The target is a universal stress protein from Burkholderiales, or possibly one domain of it. The site is a largely helical surface with an adjoining loop, and the binder is a nanobody, numbered sequentially along its chain. Structures and effects on binding all come from computer prediction, and none is measured.

Target: MKILMGVDGSEYTKRMLDFVAAHEDWLGSGNSWTVLHCVPAIPHRAAAFLGTDQVRAFYEADAEAVFKPIREFFKTHPAKPTFVYRIGPAGTHIAKIAERSKHDLIILGTHGHGAVGGLVMGSVTTRVVSLVRTPVLLVR

Starting nanobody: EVQLQASGGGLVQAGGSLRLSCAASRSILSLNYMGWYRQAPGKQRELVASIFGIGKTNYPDSVKGRFAISRDNAENTVYLQMNSLKPEDTAVYYCNTLDGSFRPFWGQGTQVTVSS

Each candidate is compared with the parent, the best design so far.

Problem: What does threonine do in place of the binder's Ile54, a CDR2 residue with no steady contact?

Solution: The candidate scores above the parent and replaces it. Thr54 meets target Ala61, although binder Ser101 loses a backbone hydrogen bond to target Arg45. A smaller, more polar residue may suit this spot near target Asp62.

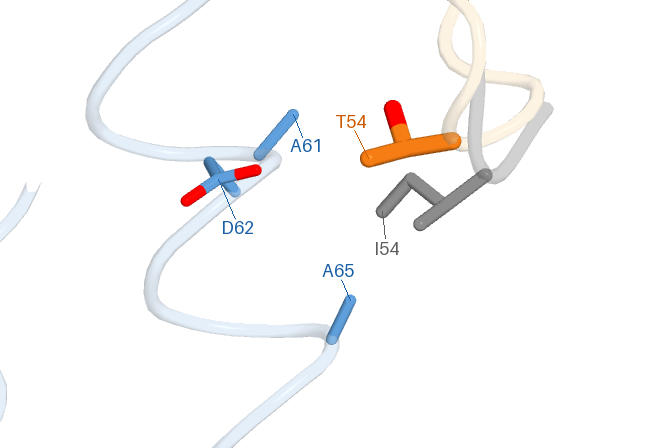
Threonine in place of binder Ile54 near target Ala61, Asp62 and Ala65, with the old side chain gray, the new orange and the target blue. Here and below, any dashes link polar atoms that lie close in one sampled model; the text counts only contacts that most of the models share.

Problem: In CDR3, Phe102 rests against target Ile42, Pro43, Ala46 and Phe58. What happens with isoleucine there?

Solution: The candidate ranks far lower and cannot be placed reliably on the target. This greasy patch probably needs a broad ring.

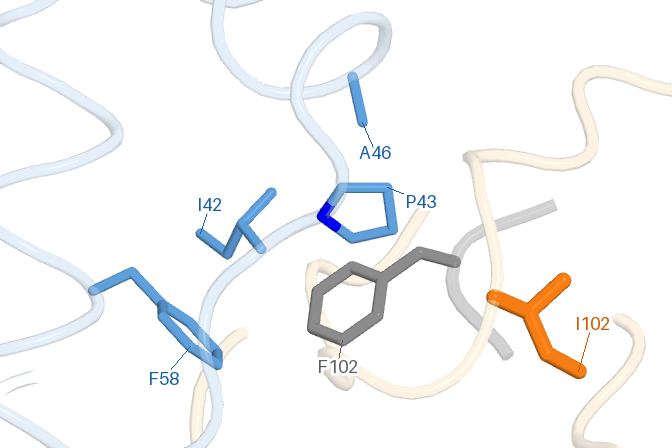
Isoleucine in place of binder Phe102, with target Ile42, Pro43, Ala46 and Phe58.

Problem: In CDR2, Ser50 hydrogen-bonds to target Gln54, while Phe52 covers target Gln54, Ala57 and Phe58. What about glutamine in place of Ser50 and valine in place of Phe52?

Solution: Predicted binding falls sharply, and no trustworthy complex emerges. Crowding at 50 or lost coverage at 52 could be responsible.

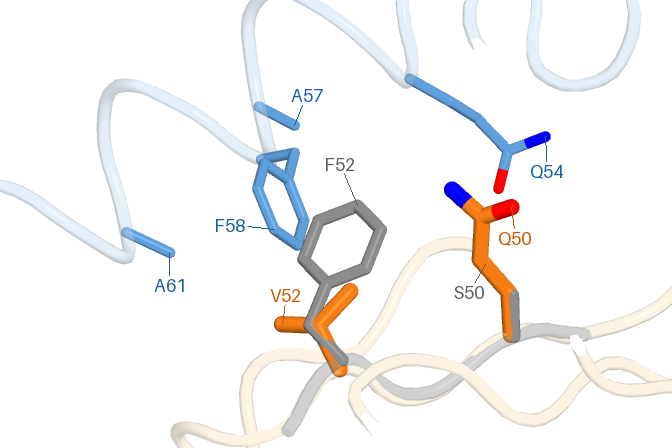
Glutamine and valine in place of binder Ser50 and Phe52, overlaid on the parent's pose by target Gln54, Ala57 and Phe58.

Problem: CDR1's Tyr33 touches target Leu50 and hydrogen-bonds to Gln54, and binder Thr54 touches target Ala61. How do tryptophan in place of Tyr33 and isoleucine in place of Thr54 fare?

Solution: They score far below the parent, with the binder's position left uncertain. The starting design docks with Ile54, so suspicion falls on tryptophan's bulk.

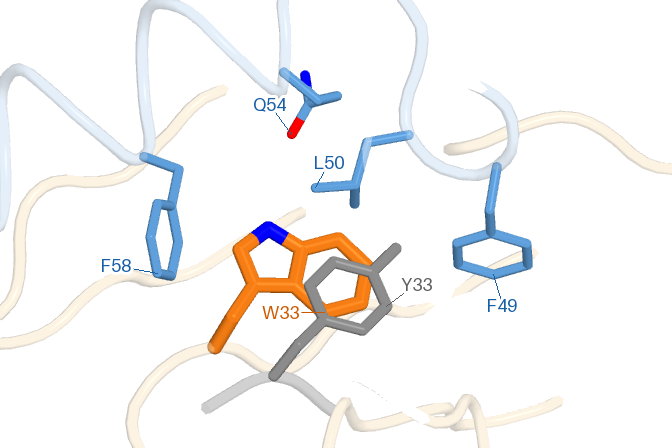
Tryptophan in place of binder Tyr33, with target Phe49, Leu50, Gln54 and Phe58.

Problem: What does tyrosine do in place of Phe102, the binder's ring on the Ile42 patch?

Solution: The modelled interaction gets weaker. Tyr102 keeps target Ile42, Pro43 and Ala46 but loses Phe58, even as binder Tyr37 picks up a hydrogen bond to target Gln54. The hydroxyl may sit poorly among nonpolar neighbours.

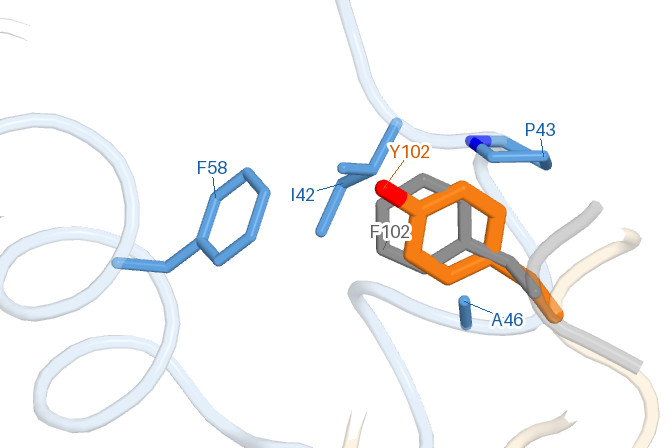
Tyrosine in place of binder Phe102, with target Ile42, Pro43, Ala46 and Phe58.

Problem: Gly53 in CDR2 has no lasting contact. What does arginine do in its place?

Solution: The swap is predicted to boost binding and is carried forward. Arg53 lies along target Phe58 and forms a salt bridge with Asp62, so both its hydrocarbon stem and its charged tip probably help. Binder Asn32 also reaches target Phe58, and binder Thr54 reaches Asp62.

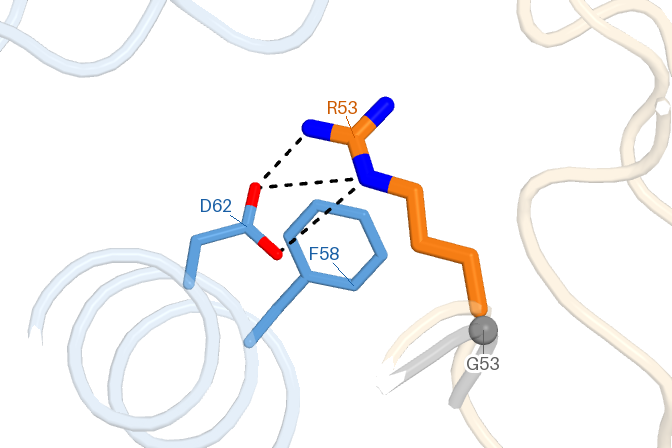
Arginine in place of binder Gly53, with target Phe58 and Asp62.

Problem: Binder Thr54 now touches target Ala61 and Asp62. What about arginine here too?

Solution: It ranks lower. Arg54 touches target Ala65 and takes over the salt bridge to Asp62, while binder Arg53 loses both that bridge and target Phe58. The new arginine seems to displace a better-placed neighbour.

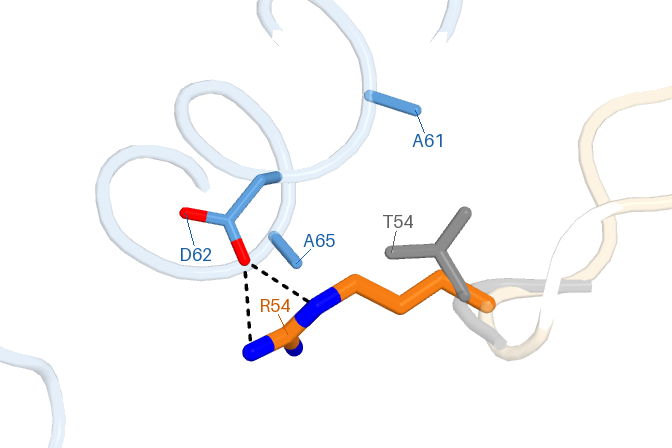
Arginine in place of binder Thr54, with target Ala61, Asp62 and Ala65.

Problem: Binder Tyr33 contacts target Leu50 and Gln54, and CDR2's Asn58 only grazes Gln54. What follows from isoleucine in place of Tyr33 and phenylalanine in place of Asn58?

Solution: The modelled interaction gets stronger, and this becomes the parent. Ile33 gives up the hydrogen bond but touches target Leu50 and Phe58, while the binder's new Phe58 spreads over target Asp53, Gln54 and Ala57. Added nonpolar contact is a likely reason, though neither swap can be credited alone.

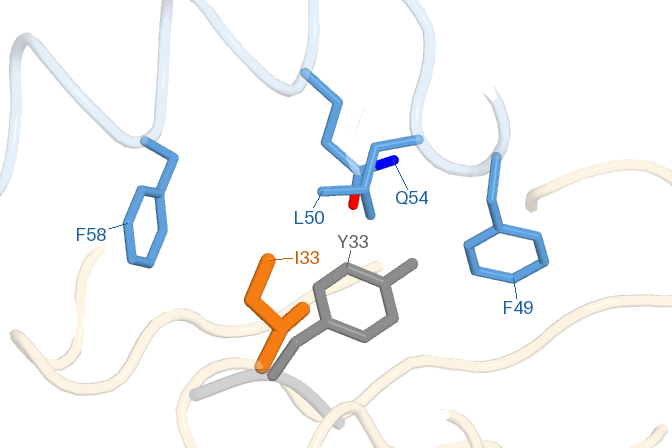
Isoleucine in place of binder Tyr33, with target Phe49, Leu50, Gln54 and Phe58.

Problem: Pro104 in CDR3 makes no regular contact. What does glutamine do in its place?

Solution: The candidate scores level with the parent, which stays. Gln104 reaches target Phe49 as binder Leu98 leaves it, apparently an even trade.

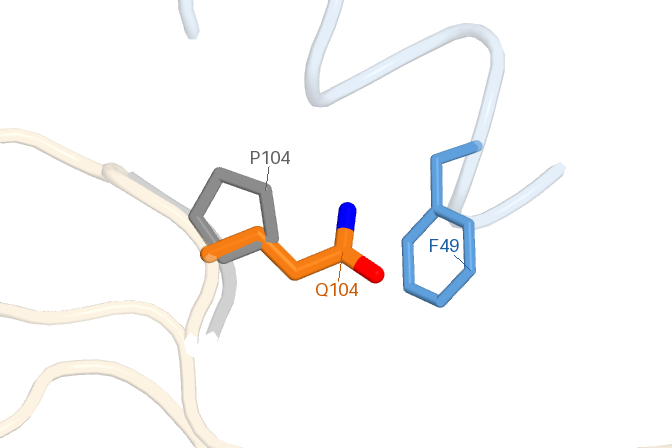
Glutamine in place of binder Pro104, with target Phe49.

Problem: Binder Phe102 still meets target Ile42, Pro43, Ala46 and Phe58. What about tryptophan in its place?

Solution: Predicted binding hardly changes, and phenylalanine stays. Trp102 touches the same residues, suggesting that the patch accepts a larger, mostly nonpolar ring without rewarding it.

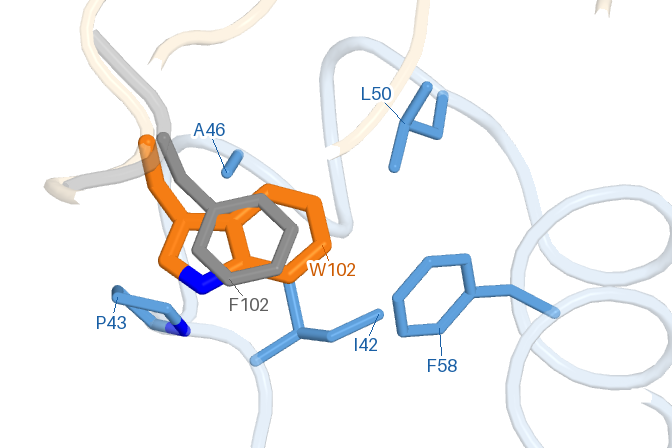
Tryptophan in place of binder Phe102, with target Ile42, Pro43, Ala46 and Phe58.

Problem: What happens with leucine in place of Phe52, the binder's ring over target Gln54, Ala57 and Phe58?

Solution: The candidate ranks far lower. Leu52 holds only target Phe58, and binder Thr54 slips off Asp62. Hydrophobicity seems insufficient without the ring's flat reach.

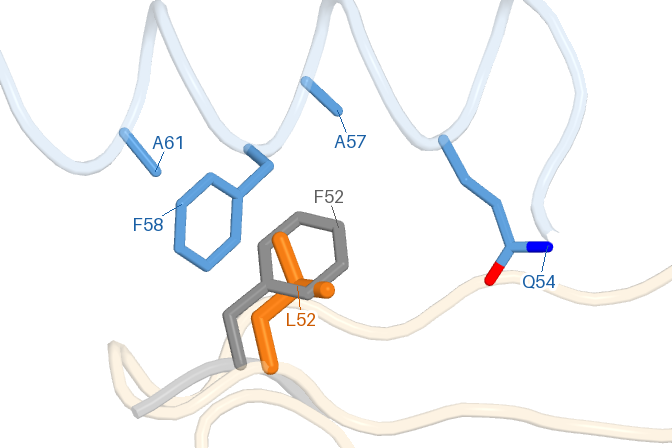
Leucine in place of binder Phe52, with target Gln54, Ala57 and Phe58.

Problem: Asn96 in CDR3 sits against target Phe49. What does isoleucine do in its place?

Solution: The ranking is about the same, so the parent stands. Ile96 also touches Phe49, a contact that seems indifferent to this change in polarity.

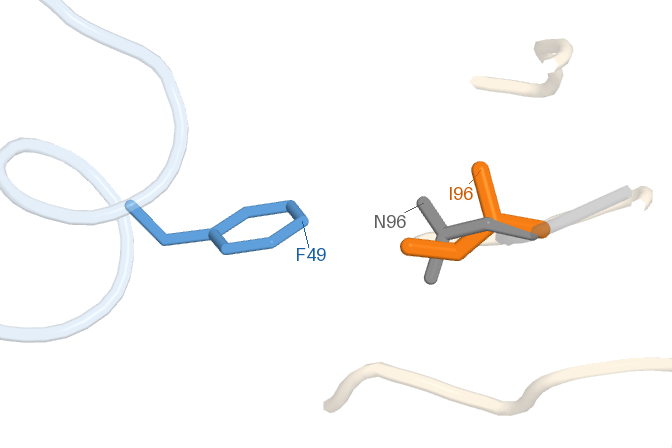
Isoleucine in place of binder Asn96, with target Phe49.

Problem: How does arginine fare in place of binder Phe52, which spans target Gln54, Ala57 and Phe58?

Solution: It is predicted to diminish binding greatly. Arg52 touches target Phe58, hydrogen-bonds to its backbone and forms a salt bridge with Asp62, but abandons Gln54 and Ala57. Binder Arg53 and Thr54 lose their contacts, so the new bonds probably cost more than they bring.

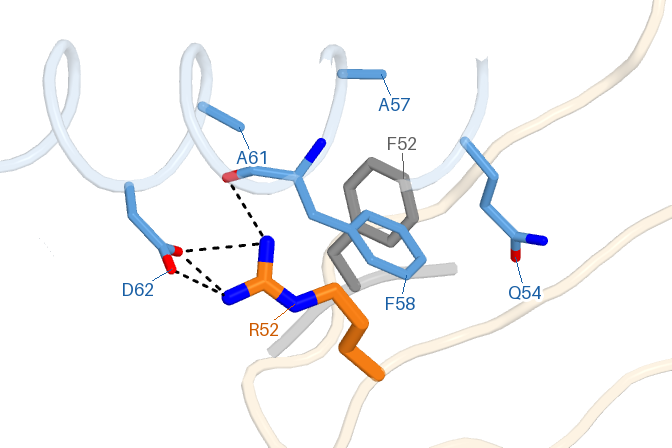
Arginine in place of binder Phe52, with target Gln54, Ala57, Phe58 and Asp62.

Problem: CDR2's Lys56 touches target Ala61, and CDR3's Arg103 has no stable partner. What about alanine in place of Lys56 and asparagine in place of Arg103?

Solution: The pair roughly ties with the parent and is not kept. Ala56 just brushes Ala61, while Asn103 hydrogen-bonds to target Arg45. The effects may be small or may cancel.

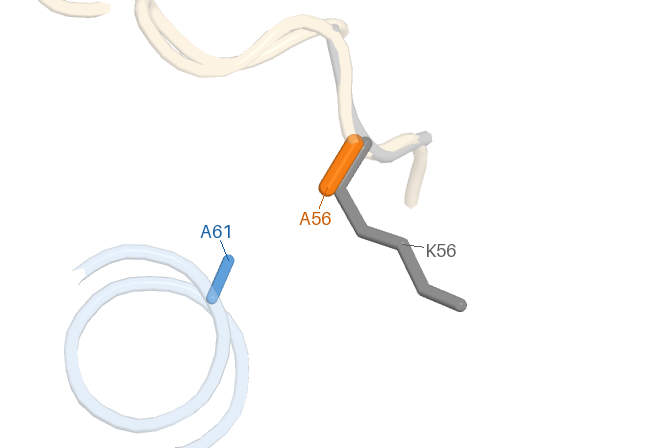
Alanine in place of binder Lys56, with target Ala61.

Problem: What does valine alone do in place of binder Phe52, against target Gln54, Ala57 and Phe58?

Solution: The modelled interaction gets much weaker. Val52 retains only target Phe58, which binder Arg53 now loses, and binder Thr54 leaves Asp62. The ring appears both to cover the helix and to position its CDR2 neighbours.

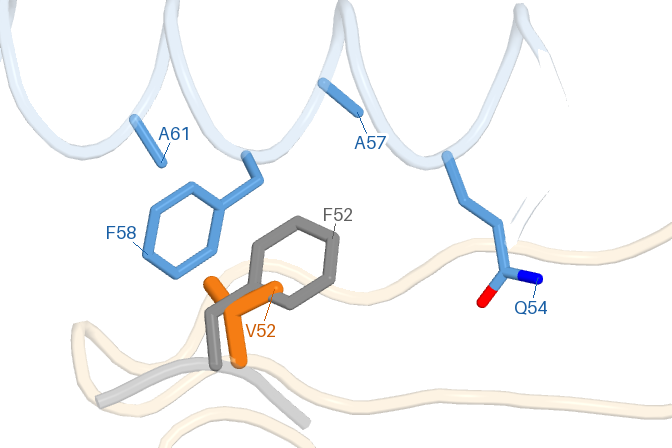
Valine in place of binder Phe52, with target Gln54, Ala57 and Phe58.

Problem: Binder Phe52 and Phe58 both touch target Gln54 and Ala57. What comes of tryptophan in place of Phe52 and methionine in place of binder Phe58?

Solution: The candidate scores far below the parent. Trp52 shifts from target Gln54 toward Ala61, and Met58 misses Ala57. Binder Arg53 loses its contacts, and binder Tyr37 leaves target Phe49. The larger ring may disturb the fit, but the swaps cannot be separated.

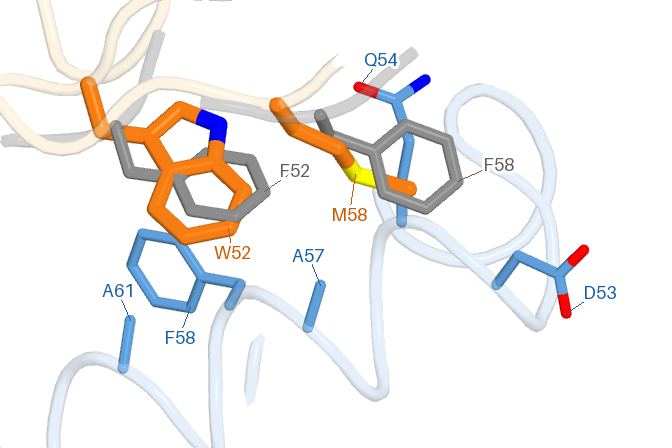
Tryptophan and methionine in place of binder Phe52 and Phe58, with target Asp53, Gln54, Ala57, Phe58 and Ala61.

Problem: Binder Thr54 lies against target Asp62. What does phenylalanine do in its place?

Solution: It ranks lower. Phe54 keeps Asp62 and adds target Ala65, but binder Arg53 comes off target Phe58. As with arginine here, bulk seems to unsettle the neighbour.

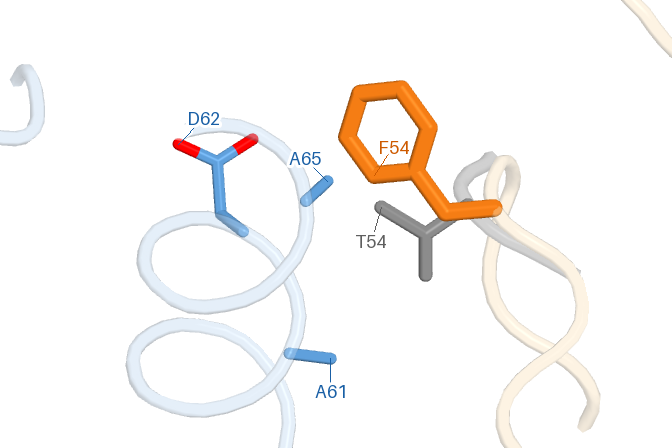
Phenylalanine in place of binder Thr54, with target Ala61, Asp62 and Ala65.

The best design overall carries isoleucine in place of Tyr33, arginine in place of Gly53, threonine in place of Ile54 and phenylalanine in place of Asn58. It ranks far above the start, with a confidently predicted interface.

Final nanobody: EVQLQASGGGLVQAGGSLRLSCAASRSILSLNIMGWYRQAPGKQRELVASIFRTGKTFYPDSVKGRFAISRDNAENTVYLQMNSLKPEDTAVYYCNTLDGSFRPFWGQGTQVTVSS

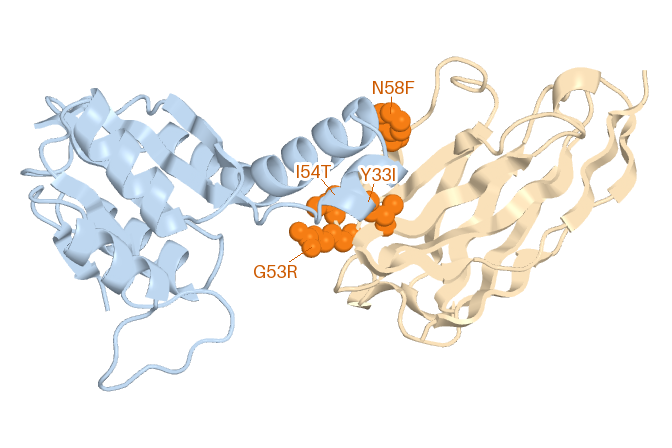
The final complex, target pale blue and binder pale orange, with side chains that differ from the start as orange spheres.

For this target, the predictions favor aromatic coverage supported by a well-placed salt bridge. The binder does best with phenylalanine at 52, across target Gln54, Ala57 and Phe58, and phenylalanine or tryptophan at 102, on the Ile42 patch. Arginine at 53 pairs with target Asp62, with a compact threonine beside it at 54. Isoleucine at 33 and phenylalanine at 58 are favored as a pair. Binder Ser50 keeps its hydrogen bond to target Gln54, and binder Tyr37, Asn96, Leu98 and Trp106 surround target Phe49.

Binder positions 96 and 104, and 56 with 103, tolerate the swaps tried. The predictions argue against replacing Phe52, against isoleucine or tyrosine at 102, against bulk at 54, probably against tryptophan at 33, and against nearby arginines that take target Asp62 away from binder Arg53.